The target is a bacterial UPF0033 domain-containing protein, possibly a single domain of it.

Target sequence: MKPHADAVLDLRGTILPIAMLQFTKVFGEMKPGSIMEVLVGDQETKINLFNVLKAYPYELLELTESETVYRVSLKKGTKMSRI

Starting nanobody, numbered sequentially along the chain: QVQLQESGGGLVQAGGSLRLSCAASGIGIKGNSIAWYRQTPGKQRERIAIIYEGGRINYVDSVKGRFTISRDDAKNTMYLQMNSLIPEDTAVYYCNLGVRSLGSLVIFWGRGTQVTVSS

Predicted starting complex, target first:
């Protein structure tokens, strides 16, 4: 059973710098406990996504690969206040 | 933060009507696609109504003529008018906002509102 996602971000067809910008914009503003599904079309984008994720508290709920799509389900972790 | 908040669900007798609302915050709905989905236990969530970015509207056959999707961009709210309800319409109803930006698509979901149609 697929968990409910509060947001789905489809990065397929988006060039890598813009894809990472869009991801940080959406995921960075999500409240703790929110769930995001990210669709990426290639391994390079997936690798960069996980590098960017190092800057956030998160829980990886699911990572699946089909023929042309990596599906990454993430739960936003507790966010410490930033000054 | 983008949030979608459904309201207007509840219990209604067959033949009755309900109007669902979905207020968006943190992002504008103007120029974006909006849709309503529903889900019954044990089944996959299905889209029942959509307004595409260009304004074209589509419904699944089971709700055509009974349900009307609409939007009020000034109130940043989407609606589903549900008339002539039947028990088979019983489901959790979700609003959906599709936002296209810089070649990517972001889809936002509400948490759902229960609609129960009694016979």
């Amino acid at each position: 059973m697929k968990p409910h996602a509060d947001a789905v971000l489809d990065l397929r067809g988006t060039i890598l710098p813009i894809a990472m910008l869009q991801f940080t914009k959406v995921f960075g503003e999500m409240k703790p406990g929110s769930i995001m599904e990210v669709l990426v079309g290639d391994q390079e984008t997936k690798i960069n996504l996980f590098n960017v994720l190092k800057a956030y508290p998160y829980e990886l709920l699911e990572l699946t690969e089909s023929e042309t799509v990596y599906r990454v389900s993430l739960k936003k972790g507790t966010k410490m206040s930033r000054i | 933060q983008v949030q979608l908040q459904e309201s207007g669900g509840g219990l209604v007798q067959a033949g009755g009507s309900l109007r669902l609302s979905c207020a968006a915050s943190g992002i504008g709905i103007k120029g974006n696609s909006i849709a309503w989905y529903r889900q019954t236990p044990g089944k996959q969530r299905e889209r029942i109504a959509i307004i595409y970015e260009g304004g074209r509207i589509n419904y699944v056959d089971s709700v055509k003529g009974r349900f009307t999707i609409s939007r009020d961009d000034a109130k940043n709210t989407m609606y589903l008018q549900m008339n002539s309800l039947i028990p088979e319409d019983t489901a959790v109803y979700y609003c959906n906002l599709g936002v296209r930006s810089l070649g990517s698509l972001v889809i936002f979901w509400g948490r759902g509102t229960q609609v129960t149609v009694s016979s």

All structures and binding outcomes here are computed predictions, with no affinity measurements behind them.

The first variant carries L105R in the binder's CDR3, where Leu105 forms a backbone-to-backbone hydrogen bond with target Asp10. It is more likely to bind, by the model, and becomes the parent sequence. Arg105 keeps the bond and adds no contact. Its positive charge may suit the nearby acidic Asp10, although no salt bridge appears.

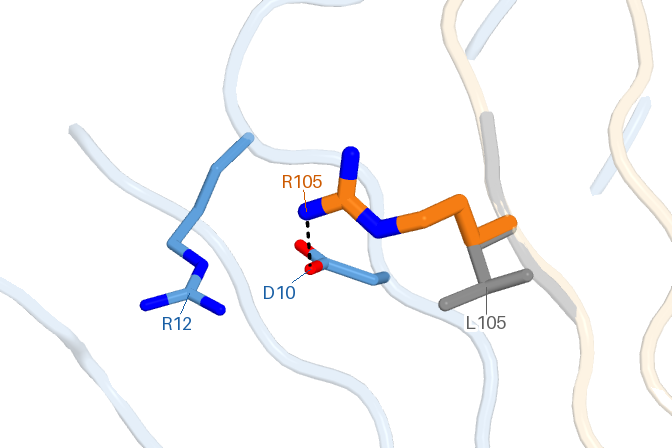
L105R beside target Asp10 and Arg12, with the old side chain gray, the new one orange and target residues blue. Throughout, dashed lines are the polar contacts of just the one model drawn; the text follows the consensus of the predictions, so the two can differ.

R105G removes the side chain from this same partner of target Asp10. The calculation strongly disfavors the variant and finds no reliable binding arrangement. Glycine can still form backbone hydrogen bonds, but its flexibility probably makes a strand-like pairing harder to hold.

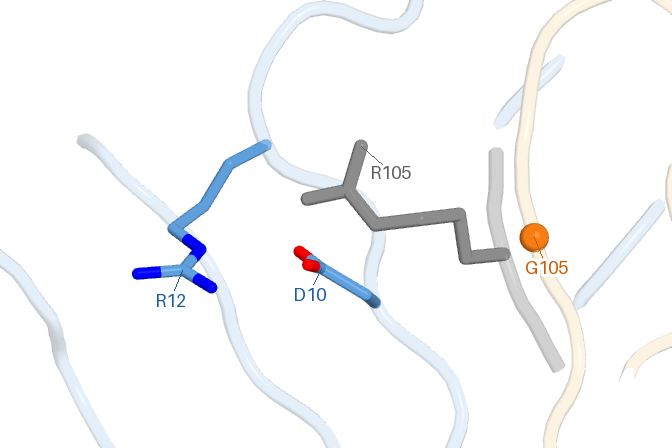
R105G beside target Asp10 and Arg12.

V106W enlarges the CDR3 side chain that rests against Leu9, in a strand of the target. By the model, binding becomes far less likely, and the binder's position is uncertain. The indole ring may be too large for the space beside Leu9.

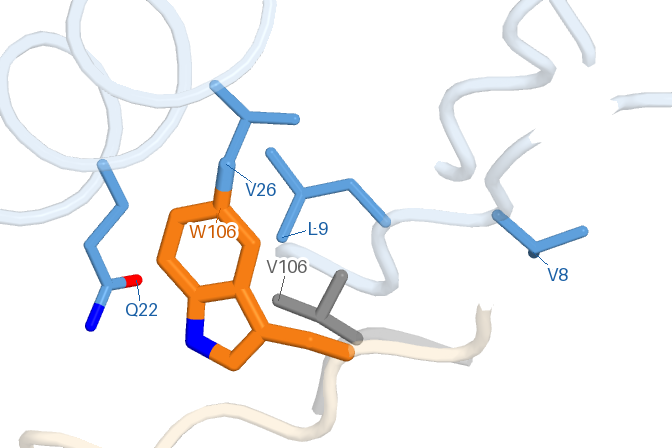
V106W with target Val8, Leu9, Gln22 and Val26.

L102I moves the branch point of a CDR3 side chain that contacts Ile18, in a target helix. This change is disfavored, and the parent sequence stands. Ile102 makes no consistent contact with the target, suggesting that branching nearer the backbone impairs its reach toward Ile18.

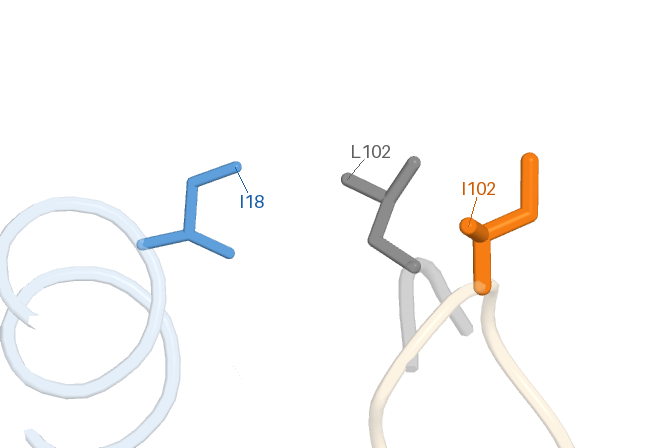
L102I near target Ile18.

S104P+I107T alters two CDR3 positions. Ser104 lies against target Thr14 and hydrogen-bonds to Gln22, while Ile107 pairs through its backbone with target Val8. The calculation favors the combination, and both changes are carried forward. Pro104 gives up the hydrogen bond but nestles against Leu11, Thr14 and Gln22, and Thr107 keeps the backbone pairing. Binder Leu102 loses its contact with Ile18. Proline may stiffen the loop while covering a partly nonpolar patch, but this variant cannot separate the two contributions.

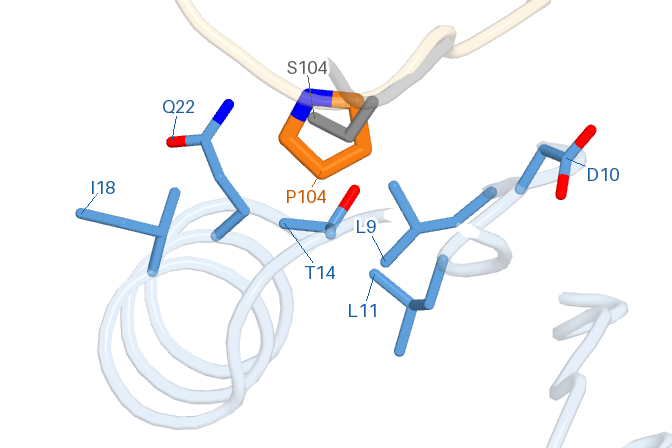
S104P among target Leu9, Asp10, Leu11, Thr14, Ile18 and Gln22.

G103E+T107I places an acid at Gly103, which only grazes target Gln22, and restores isoleucine opposite target Val8. The variant is much less likely to bind, by the model, which cannot place it with confidence. Since isoleucine supported the backbone pairing in earlier designs, glutamate is the more suspect change, though neither is isolated here.

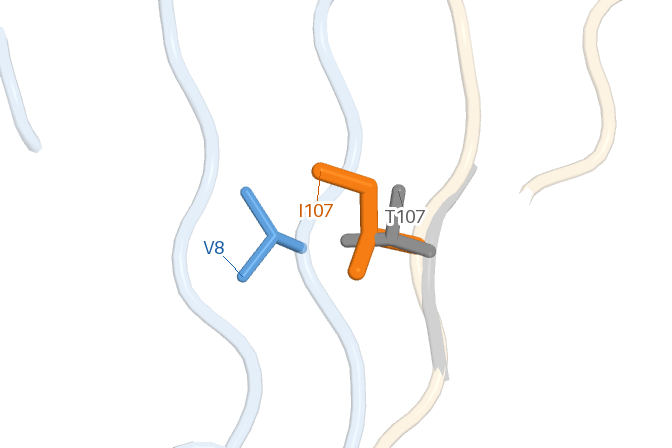
T107I beside target Val8, with the variant laid onto the parent's pose.

P104H replaces the ring that sits against target Leu11, Thr14 and Gln22. It is strongly disfavored by the calculation, and no dependable complex emerges. Histidine is larger and lacks proline's backbone constraint, so it may both crowd the site and loosen the loop.

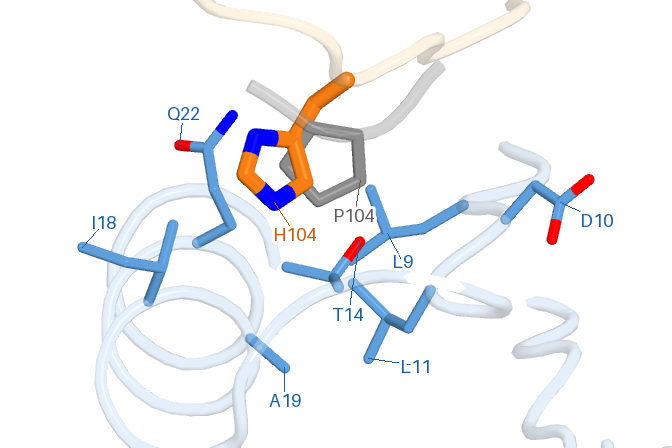
P104H among target Leu9, Asp10, Leu11, Thr14, Ile18, Ala19 and Gln22.

P104R+T107I exchanges that same proline for arginine and again changes the backbone partner of target Val8. Modelled binding is far less likely, with no well-defined orientation. A long, charged side chain plausibly fits poorly against Leu11, but the effect belongs to the pair.

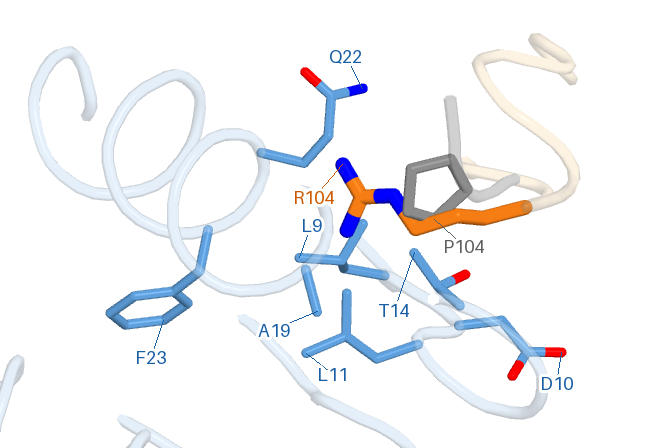
P104R among target Leu9, Asp10, Leu11, Thr14, Ala19, Gln22 and Phe23, with the variant laid onto the parent's pose.

F108N substitutes a small amide for the CDR3 aromatic ring that covers Ala7, in a target strand. The calculation disfavors it by a wide margin and leaves the binding mode unresolved. Asparagine probably offers too little nonpolar surface to cover the alanine.

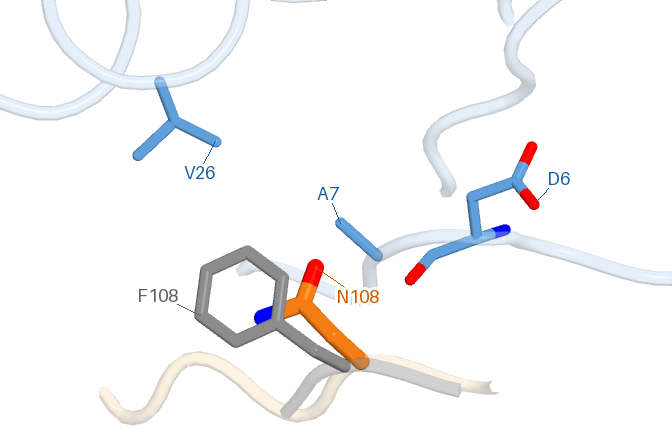
F108N near target Asp6, Ala7 and Val26, with the variant laid onto the parent's pose.

T107V swaps a hydroxyl for a methyl group on the residue whose backbone bonds to target Val8. The model rates this variant less likely to bind, so threonine stays. Val107 retains the backbone bond, and the contacts do not explain the difference. Because the two residues are similar in shape, the result suggests a preference for the polar group.

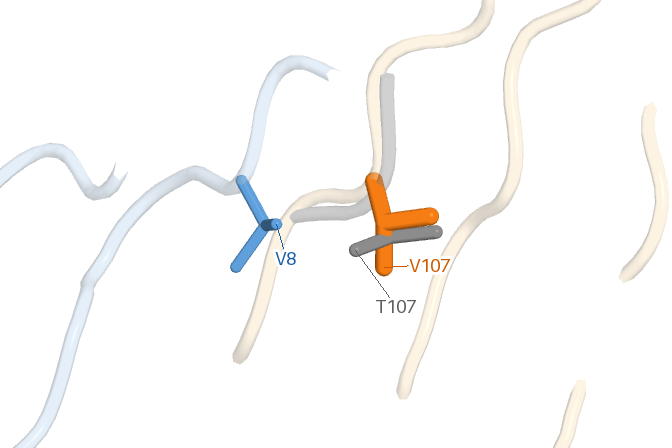
T107V beside target Val8.

F108G removes the binder side chain lying over target Ala7 altogether. The change is heavily disfavored, and the binder has no trustworthy placement. As with asparagine, lost nonpolar contact is a likely cause, perhaps compounded by a more flexible backbone.

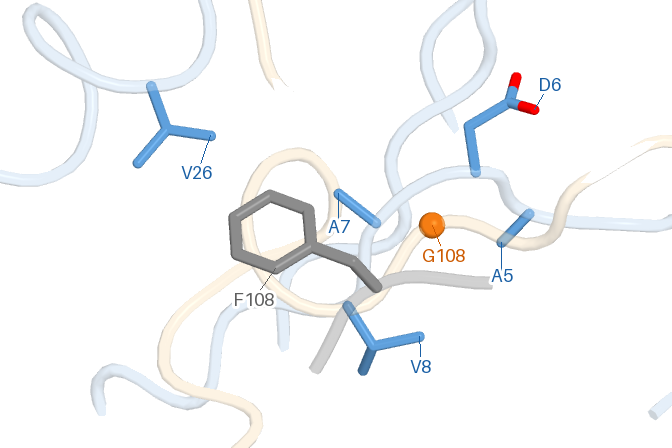
F108G near target Ala5, Asp6, Ala7, Val8 and Val26, with the variant laid onto the parent's pose.

G103D adds a short acidic side chain where the binder's glycine brushes target Gln22. By the model, this variant is much less likely to bind. Asp103 finds no lasting partner, and neighboring Pro104 loses its contacts with target Leu11 and Thr14. Glycine may permit a loop shape that seats the proline, which would also fit the result for the glutamate-containing variant.

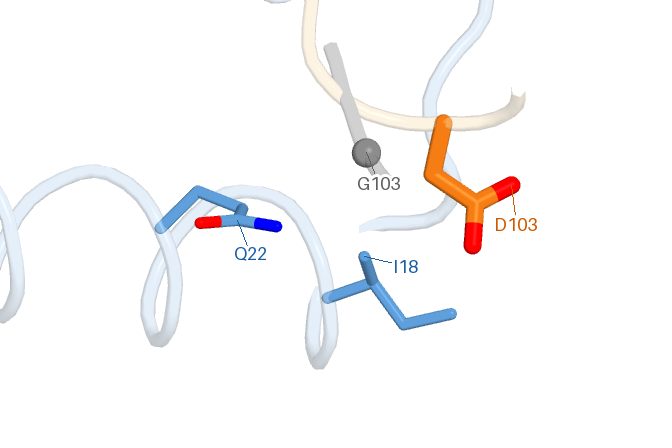
G103D near target Ile18 and Gln22.

V106L lengthens the binder side chain on target Leu9 by one carbon. The calculation favors it, making this the new parent sequence. Leu106 keeps the Leu9 contact and also reaches Val26 in a target helix, a contact that valine makes in the starting design but not in the immediate parent. Leucine appears to span strand and helix without the bulk of tryptophan.

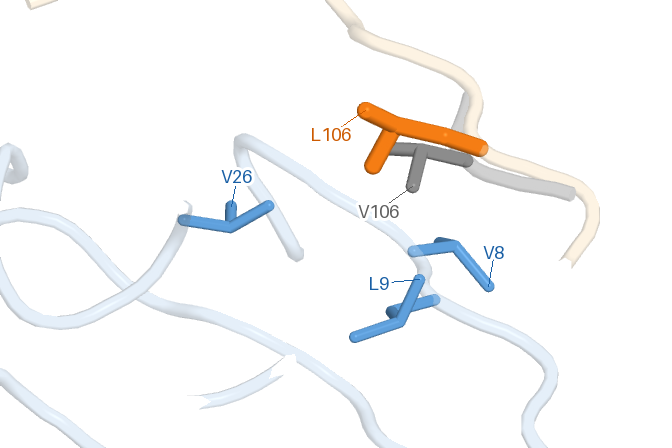
V106L with target Val8, Leu9 and Val26.

P104R, now alone and in the Leu106 background, replaces the proline contacting target Leu11, Thr14 and Gln22. Binding is far less likely, by the model, and no credible arrangement is found. Arginine is therefore damaging even without T107I. Together with the histidine result, this suggests that the site needs a compact residue.

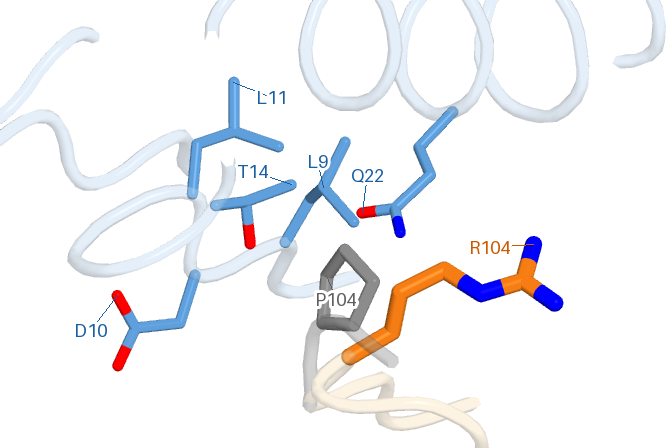
P104R among target Leu9, Asp10, Leu11, Thr14 and Gln22.

R105Y puts an aromatic side chain on the backbone partner of target Asp10. The variant is strongly disfavored by the calculation, with its position on the target left in doubt. Loss of charge is unlikely to be the whole reason, since leucine supports the pairing in the starting design. The broad, rigid ring may be hard to accommodate.

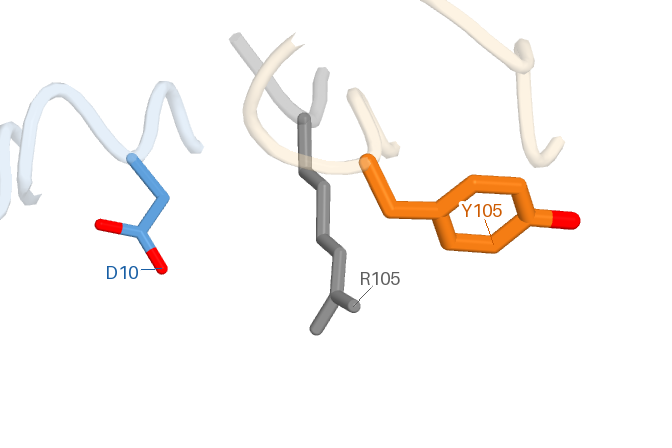
R105Y beside target Asp10, with the variant laid onto the parent's pose.

L106S shortens the binder side chain that bridges target Leu9 and Val26 and makes it polar. The model finds binding much less likely and does not settle on a complex. Serine probably leaves this hydrophobic patch unfilled, so the four residues examined here point to a medium-sized aliphatic side chain.

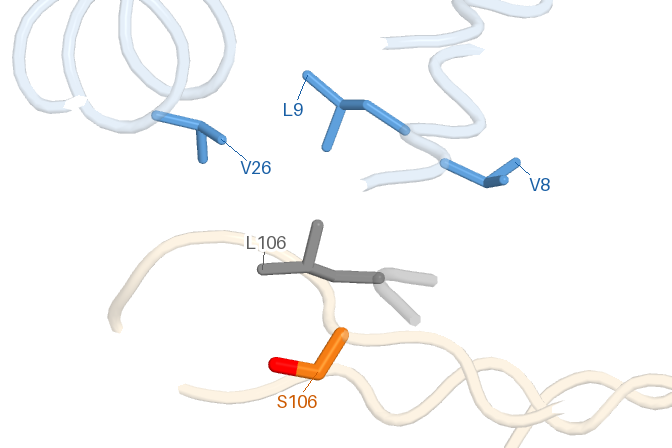
L106S with target Val8, Leu9 and Val26.

S101Q extends a CDR3 residue that has no persistent contact with the target. This variant is favored by the calculation and is retained. Gln101 makes only a glancing contact with target Gln22, while binder Pro104 gains one with Leu9. The benefit may be indirect, arising from a closer seating of the loop.

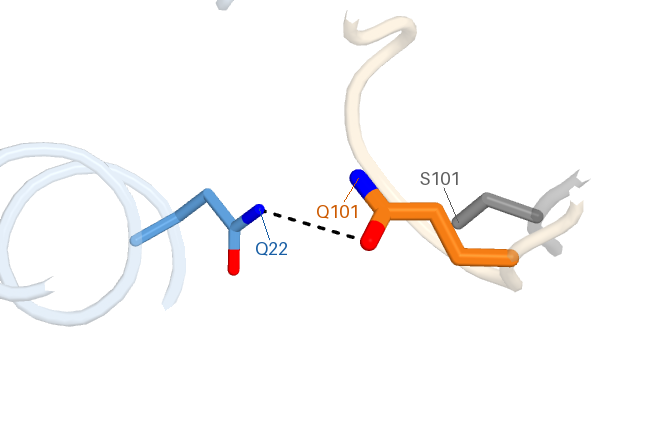
S101Q near target Gln22.

The best design overall combines S101Q+S104P+L105R+V106L+I107T. By the model, it is far more likely to bind than the starting nanobody, and its interface is predicted with confidence.

Final sequence: QVQLQESGGGLVQAGGSLRLSCAASGIGIKGNSIAWYRQTPGKQRERIAIIYEGGRINYVDSVKGRFTISRDDAKNTMYLQMNSLIPEDTAVYYCNLGVRQLGPRLTFWGRGTQVTVSS

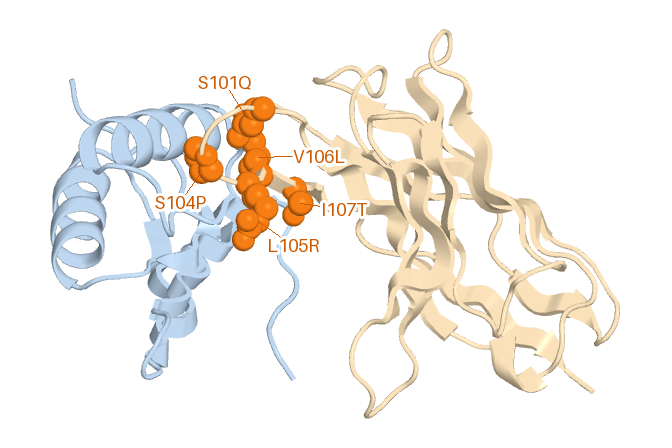
The final complex, with the target pale blue, the binder pale orange and side chains that differ from the start shown as orange spheres.

The predictions favor a binder that runs alongside the target's strand, with the backbones of binder Arg105, Thr107 and Trp109 bonded to target Asp10, Val8 and Asp6, respectively. Side chains still matter along this pairing: arginine is preferred at 105 and threonine at 107. Between these bonds, the calculation favors leucine at 106 against target Leu9 and Val26, and phenylalanine at 108 over Ala7. It also favors a compact proline at 104 against target Leu9, Leu11, Thr14 and Gln22, with glycine at 103 and glutamine at 101. Two framework residues, never varied, complete the modelled interface: Arg111 contacts target His4 and forms a salt bridge with Asp6, and Gln1 lies against Lys31 and hydrogen-bonds to its backbone.

The predictions argue against an acid at binder position 103, large residues at 104, glycine or tyrosine at 105, very bulky or small polar residues at 106, and small replacements for Phe108. To a lesser degree, they disfavor valine at 107 and, in the early background where it is tested, isoleucine at 102.